Designing a minibinder against a bacterial cupin domain

The target is a cupin domain from Pseudomonadota, a fold built around a small barrel of beta strands. The binding site lies mostly on strands, with adjoining loops at its edges. The binder has 63 residues and meets the site with two helices and the loop between them.

Target sequence: MTAKNKPASPAYEVERIEVVLKTDDVLARVFTLVPGDKVPWHYHKLSSDHYFVLAGTLTITTELPADCVTLTPGERWRVDPQTHHEVSNQGDTPARFLLLQGVGGYDWIKVEK

Starting binder: SKKEEIILKLIEMAGKVLKMIIEIAEENPNSKSKPFSEEFIKGLEKLIKIIAEAIKEILEKEQ

All structures and outcomes here come from computation, and none has been measured in an experiment. Each round makes one or two substitutions in the best design so far and is compared with that design. Substitutions always refer to the binder, and the residues they contact belong to the target.

Round 1. Problem: On the second helix, Lys46 forms a salt bridge with the target's Glu18 and rests on Val20, while Ile50 lies against Val20 and Val30. What does Lys46Arg + Ile50Lys do? Solution: Predicted affinity is far lower, and the binder has no reliable pose. Arginine keeps the positive charge, so placing lysine against greasy valines is the likelier cost, though the changes are not separated.

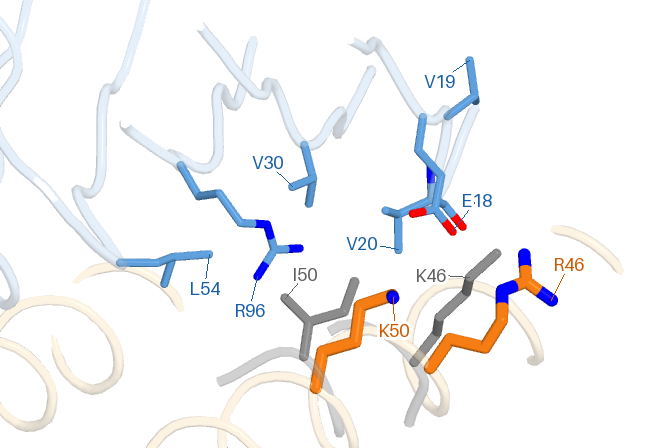
Lys46Arg + Ile50Lys overlaid on the earlier pose, with old side chains gray, new ones orange, and target residues such as Glu18, Val20 and Val30 blue. Dashes in these pictures mark polar contacts in a single prediction; the text goes by what most predictions agree on, which may be fewer bonds.

Round 2. Problem: Met13, on the first helix, covers the target's Phe52 and Gly74, and Ser31, in the loop, hydrogen-bonds to Asp25. How does Met13Gly + Ser31Asp fare? Solution: Predicted affinity drops. The binder sits differently, and neither new residue keeps a steady contact. Glycine removes a hydrophobic side chain and aspartate may repel Asp25, so either could be responsible.

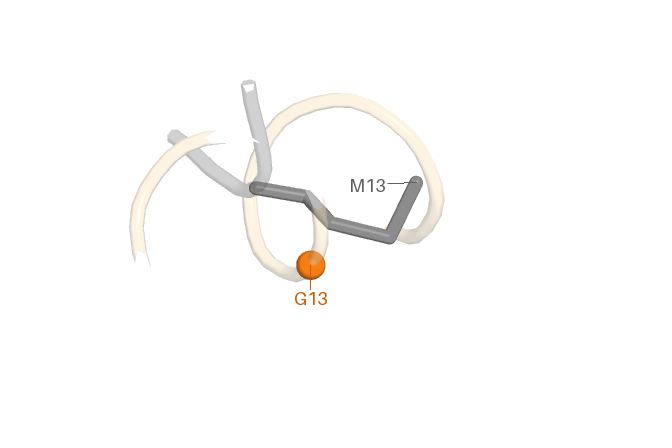
Met13Gly, with the old binder overlaid on the new pose and no target residue near enough to draw.

Round 3. Problem: Met20, on the first helix, nestles against the target's His50, Phe52 and Leu100, while the loop's Ser33 hydrogen-bonds to the backbone of Asp24. What follows from Met20Tyr + Ser33Asn? Solution: The pair gives much lower predicted affinity and no dependable pose. A rigid ring may not fit where methionine bends, or asparagine may disturb the loop.

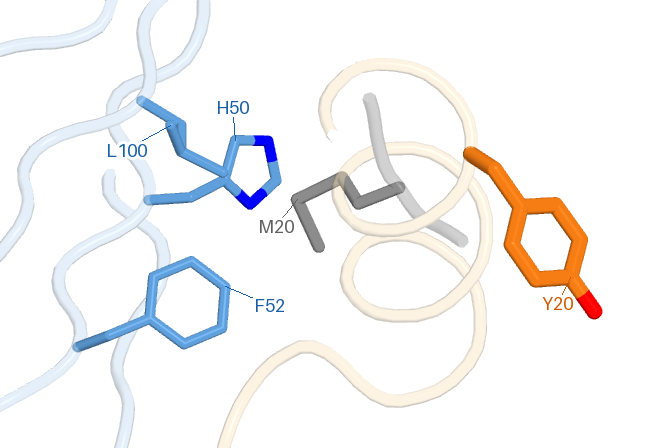
Met20Tyr with target His50, Phe52 and Leu100.

Round 4. Problem: Glu39, on the second helix, only grazes the target's Leu21. What happens with Glu39Gln? Solution: Predicted affinity falls sharply, and the binder's placement becomes uncertain. So faint a contact does not explain this, although the lost negative charge may matter.

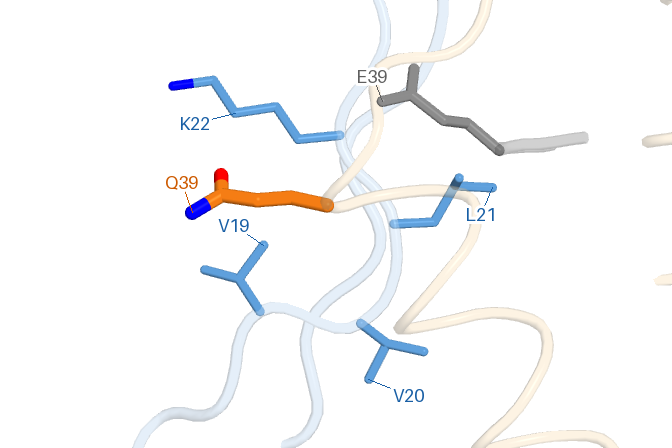
Glu39Gln overlaid on the earlier pose, near target Leu21 and Lys22.

Round 5. Problem: Leu10, on the first helix, sits against the target's Leu54 and Gly74, and Glu39 brushes Leu21. What is the effect of Leu10Ile + Glu39Arg? Solution: Again predicted affinity is far lower, with no settled pose. Isoleucine changes the packing shape, but Glu39 also loses its negative charge, as in round 4, so the blame cannot be assigned.

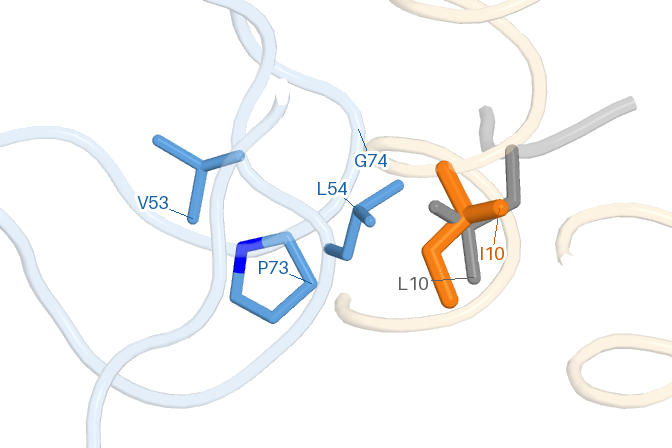
Leu10Ile overlaid on the earlier pose, beside target Leu54 and Gly74.

Round 6. Problem: Lys9, on the first helix, leans on the target's Gly74, and Phe40, on the second, on Leu21. Where does Lys9Ile + Phe40Ile lead? Solution: It leads to lower predicted affinity. Ile9 still meets Gly74, but Ile40 only skims Leu21 and Thr23. Lys46 gains a hydrogen bond to the backbone of Val19, while the binder's Leu10, Lys16 and Ile24 lose packing against Gly74, Arg76 and Asp25, respectively. The first helix may be seated less snugly.

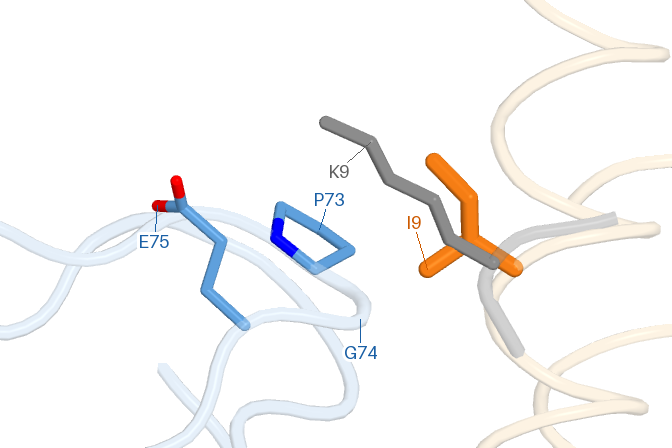
Lys9Ile with target Pro73, Gly74 and Glu75.

Round 7. Problem: Ile24, on the first helix, touches the target's Asp25, Val26 and Gly102, while Leu47, on the second, touches Val20, Ala28 and Leu98. What comes of Ile24Val + Leu47Ala? Solution: Predicted affinity plunges, and no trustworthy pose emerges. Both side chains shrink, which probably leaves gaps against the hydrophobic surface.

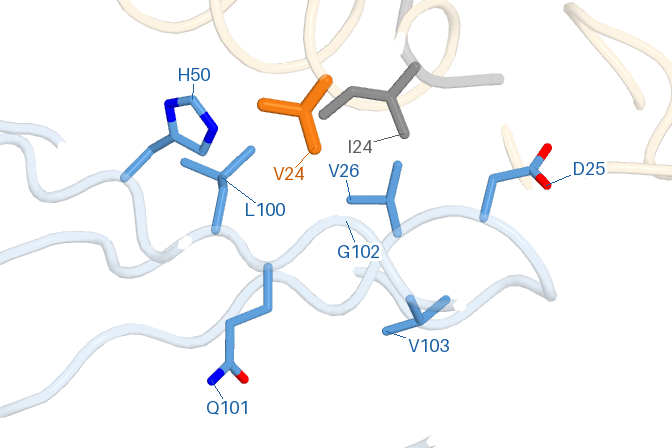
Ile24Val with target Asp25, Val26 and Gly102.

Round 8. Problem: Lys9 rests on the target's Gly74. What does Lys9Ile do alone? Solution: Predicted affinity is much lower, and the pose is unresolved. Lysine's charge may be useful near the target's Glu75. The contacts do not explain why the same substitution costs less alongside Phe40Ile.

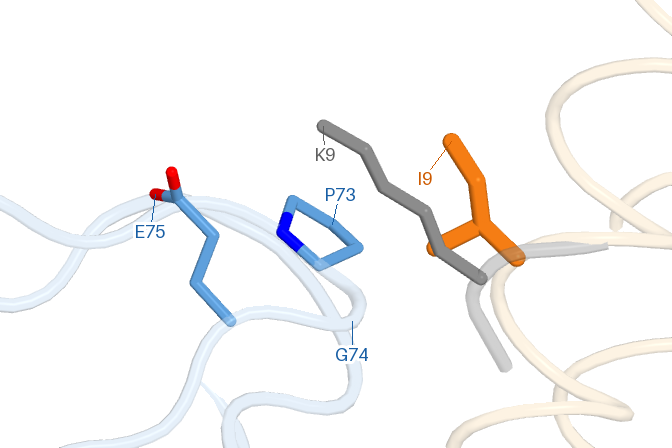
Lys9Ile beside target Pro73, Gly74 and Glu75.

Round 9. Problem: At the same contact with the target's Gly74, how does Lys9Glu compare? Solution: It too leaves predicted affinity far lower, without a clear pose. Glutamate brings a negative charge near Glu75, which fits the idea that this edge prefers a positive partner.

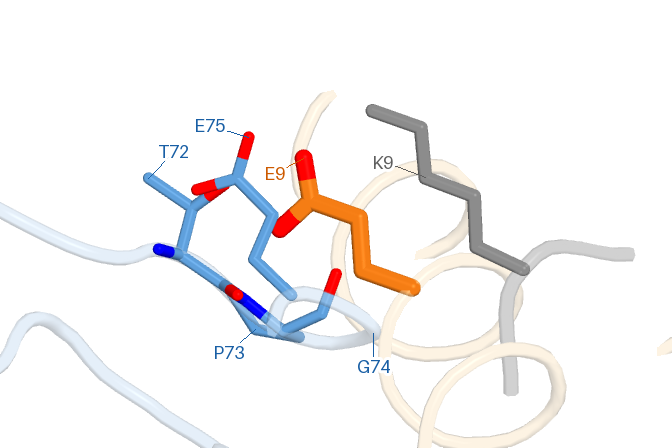
Lys9Glu overlaid on the earlier pose, near target Gly74 and Glu75.

Round 10. Problem: Ile21, on the first helix, meets the target's Leu100, and Glu39 lightly touches Leu21. What results from Ile21Ser + Glu39Arg? Solution: A large fall in predicted affinity results, with no reliable pose. Small, polar serine is a poor partner for leucine, but the change at binder position 39 could be enough by itself.

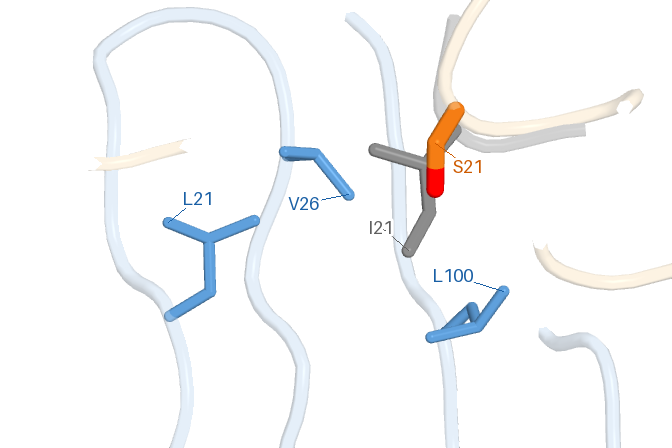
Ile21Ser overlaid on the earlier pose, with target Leu21, Val26 and Leu100.

Round 11. Problem: Val17, on the first helix, fits against the target's Phe52 and Leu98, whereas Glu60, on the second, has no steady target contact. How does Val17Ile + Glu60Lys turn out? Solution: Predicted affinity is far lower, and the binder cannot be placed with confidence. The contacts offer no clear cause, and the added methyl group is not tested apart from the charge reversal.

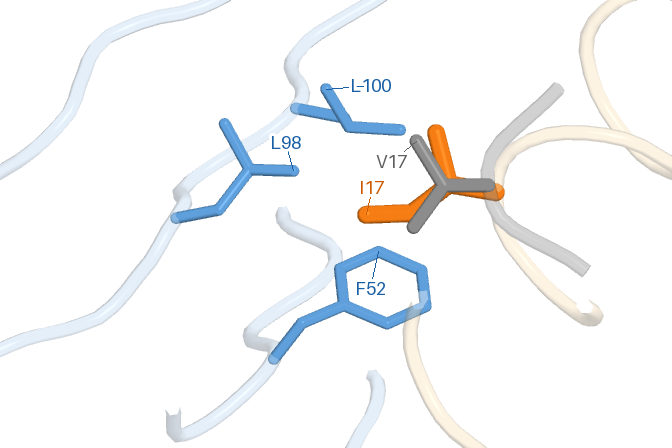
Val17Ile overlaid on the earlier pose, with target Phe52, Leu98 and Leu100.

Round 12. Problem: The binder's Ile21 contacts the target's Leu100, and its Ala54, on the second helix, grazes the target's Leu54. What does Ile21Leu + Ala54Pro bring? Solution: Predicted affinity goes down. The new leucine reaches the target's Leu21 and Val26 as well as Leu100, while the proline's contact remains faint. Proline disrupts helical hydrogen bonding, which may outweigh the extra packing.

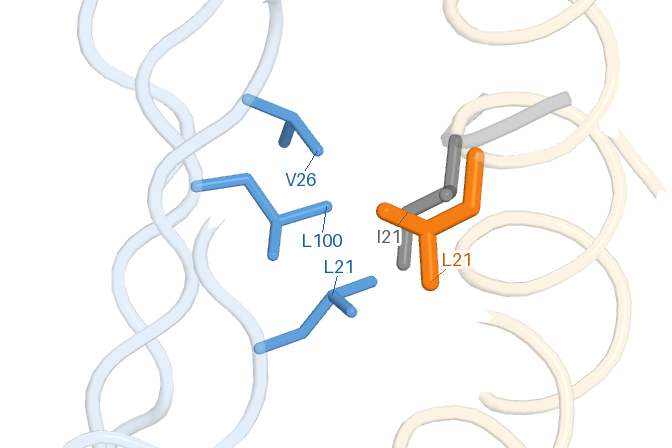
Ile21Leu with target Leu21, Val26 and Leu100.

Round 13. Problem: Leu47 lies against the target's Val20, Ala28 and Leu98. What is the result of Leu47Phe? Solution: Predicted affinity is lower. Phe47 keeps only Leu98, the binder's Val17 loses Leu98, and its Ile50 loses Val20, although Lys46 gains a hydrogen bond to the backbone of Val19. The ring seems too bulky, displacing its neighbors from the target.

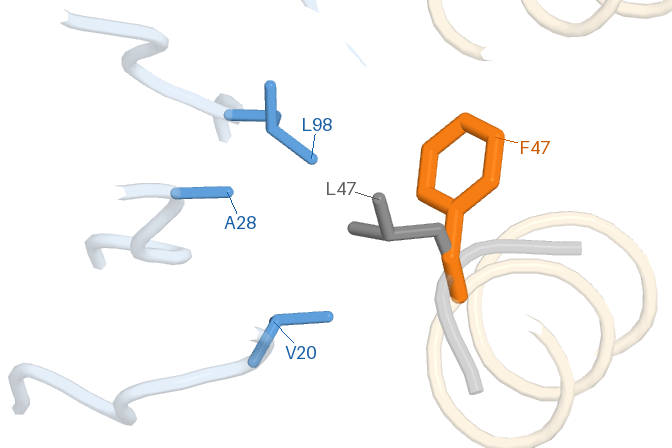
Leu47Phe with target Val20, Ala28 and Leu98.

Round 14. Problem: With Leu47 on that same patch of the target, what is the result of Leu47Ile? Solution: Predicted affinity is higher, and this becomes the best design so far. Ile47 packs only against Val20, so added contact does not explain the gain. Its branched shape may sit more comfortably between the binder's helices and the target.

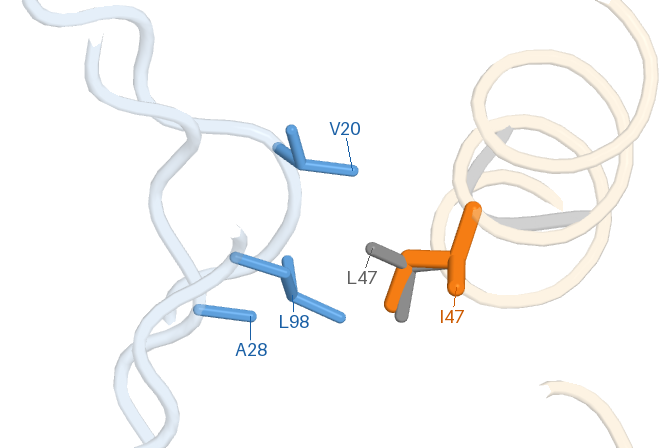
Leu47Ile with target Val20, Ala28 and Leu98.

Round 15. Problem: Lys9 lies on the target's Gly74, and Glu39 just reaches Leu21. How does Lys9Phe + Glu39Val perform? Solution: Predicted affinity drops steeply, and the pose becomes unreliable. Both positions lose their charge, and each has already proved sensitive alone.

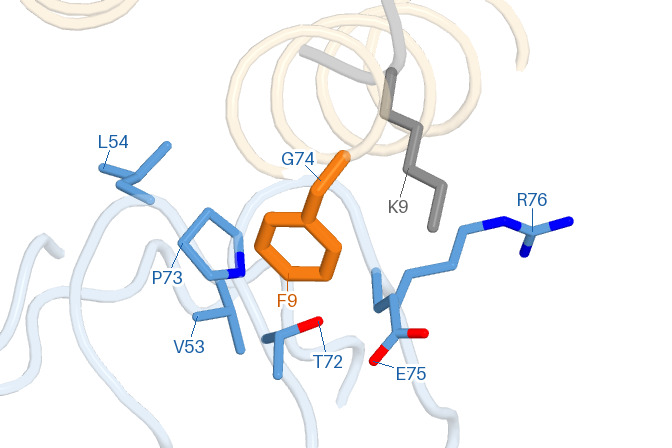
Lys9Phe overlaid on the earlier pose, near target Pro73, Gly74 and Glu75.

Round 16. Problem: Lys16, on the first helix, lies against the target's Arg76, which is also positive, and Phe40 rests on Leu21. What happens with Lys16Glu + Phe40Met? Solution: Predicted affinity rises, and both substitutions carry forward. Glu16 forms a salt bridge with Arg76, Met40 lightly touches Leu21 and Thr23, and Glu39 now packs against Thr23. Turning repulsion into attraction is a plausible reason, though neither change is tested alone.

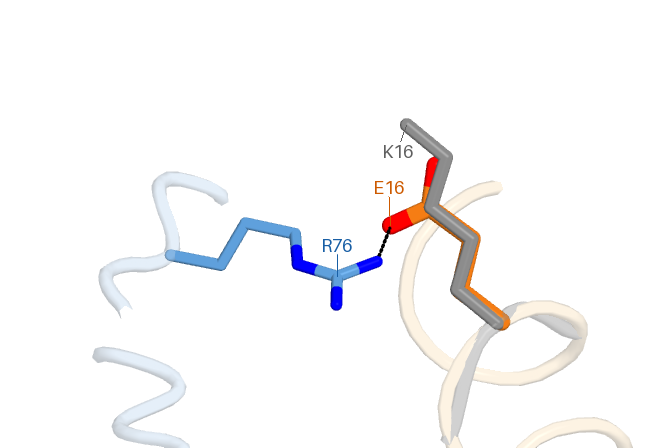
Lys16Glu with target Arg76.

Round 17. Problem: Met20 covers the target's His50, Phe52 and Leu100, and Ile21 now touches the target's Leu21 and Leu100. What is the effect of Met20Gly + Ile21Tyr? Solution: Predicted affinity is much lower. Gly20 merely grazes Arg76, and Tyr21 keeps only Leu100. The binder's Glu23 and Glu27 gain salt bridges to Arg78, and Glu16 packs against Arg76, but these apparently cannot replace the lost hydrophobic cover.

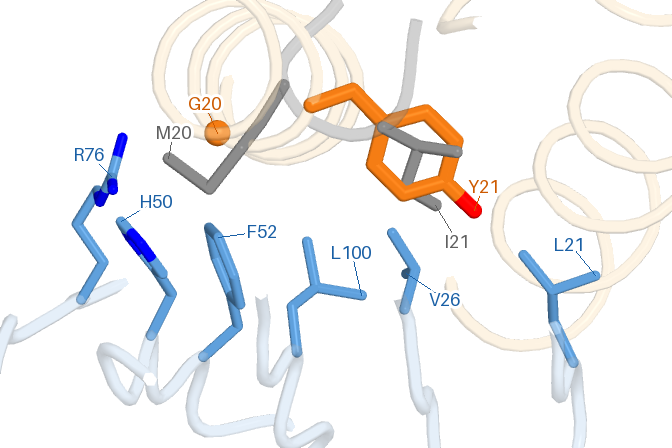
Met20Gly + Ile21Tyr with target Leu21, His50, Phe52, Arg76 and Leu100.

Round 18. Problem: At opposite ends of the first helix, Ile6 now only brushes the target's Pro73, and Ile24 contacts Val26. Where does Ile6Thr + Ile24Met lead? Solution: The pair has higher predicted affinity and is kept. Thr6 settles against Pro73, Met24 reaches Gln101 and Gly102 as well as Val26, and Lys9 gains a salt bridge with Glu75. Methionine's reach and a better-seated helix may both contribute.

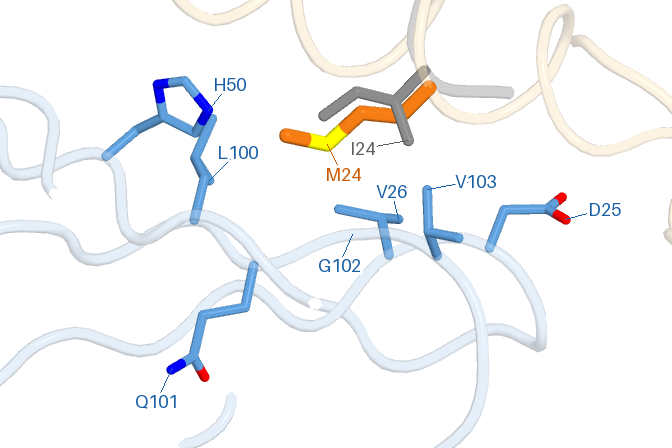
Ile24Met with target Val26, Gln101 and Gly102.

Round 19. Problem: Val17 sits against the target's Phe52 and Leu98, and Ser31 hydrogen-bonds to Asp25. How does Val17Ile + Ser31Lys fare? Solution: Predicted affinity is essentially unchanged, so the pair is not kept. Ile17 retains both partners, Met24 gains Leu100 and Ile47 gains Leu98, while Lys31 only skims Asp25. Extra packing may offset the lost hydrogen bond. Val17Ile appears tolerable here, so round 11 may reflect Glu60Lys or the earlier background.

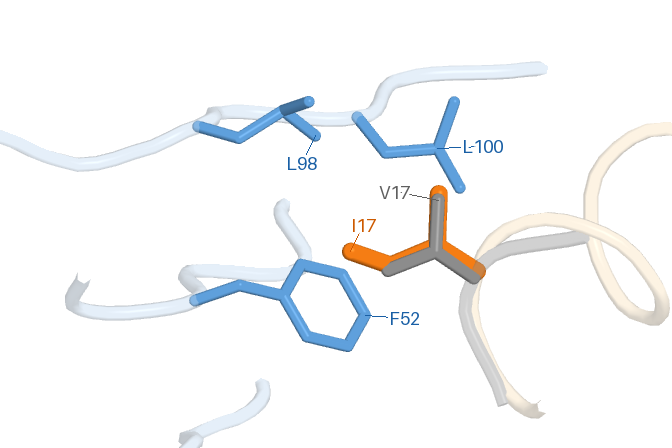
Val17Ile with target Phe52, Leu98 and Leu100.

The best design overall comes from round 18 and carries Ile6Thr + Lys16Glu + Ile24Met + Phe40Met + Leu47Ile. Its interface is confidently modelled, and its predicted affinity is far higher than the starting binder's.

Final binder: SKKEETILKLIEMAGEVLKMIIEMAEENPNSKSKPFSEEMIKGLEKIIKIIAEAIKEILEKEQ

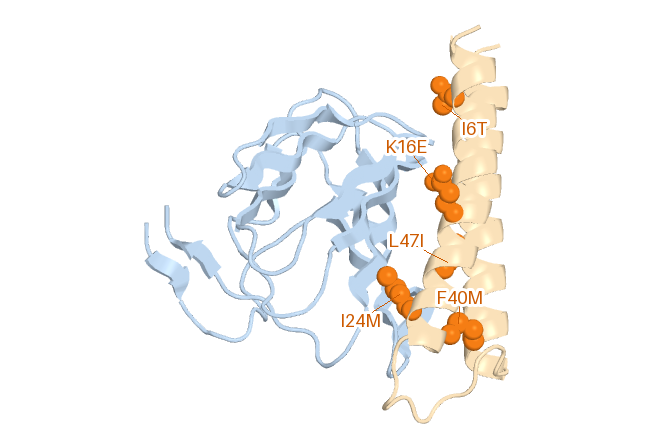
The final complex, with the target pale blue, the binder pale orange, and side chains that differ from the start as orange spheres.

For this target, the predictions favor a hydrophobic center. On the binder's first helix, Leu10, Met13, Val17, Met20 and Ile21 cover the target's Leu54, Phe52, Leu98 and Leu100, and a long, flexible Met24 extends to Val26 and Gly102. On the second helix, Ile47 and Ile50 cover the target's Val20 and Val30, with isoleucine preferred to leucine or phenylalanine at position 47.

Around that center, they favor complementary charges: the binder's Lys9, Glu16, Lys46 and Glu57 pair with the target's Glu75, Arg76, Glu18 and Arg96, respectively. The loop's Asn28 and Ser31 supply hydrogen bonds to the target's Asp25. Binder Lys9 and Glu39 are best left alone, since every variant replacing either has lower predicted affinity. The predictions also argue against small, charged or bulky aromatic replacements in the hydrophobic center, and against proline in a helix, though much of that evidence comes from paired substitutions.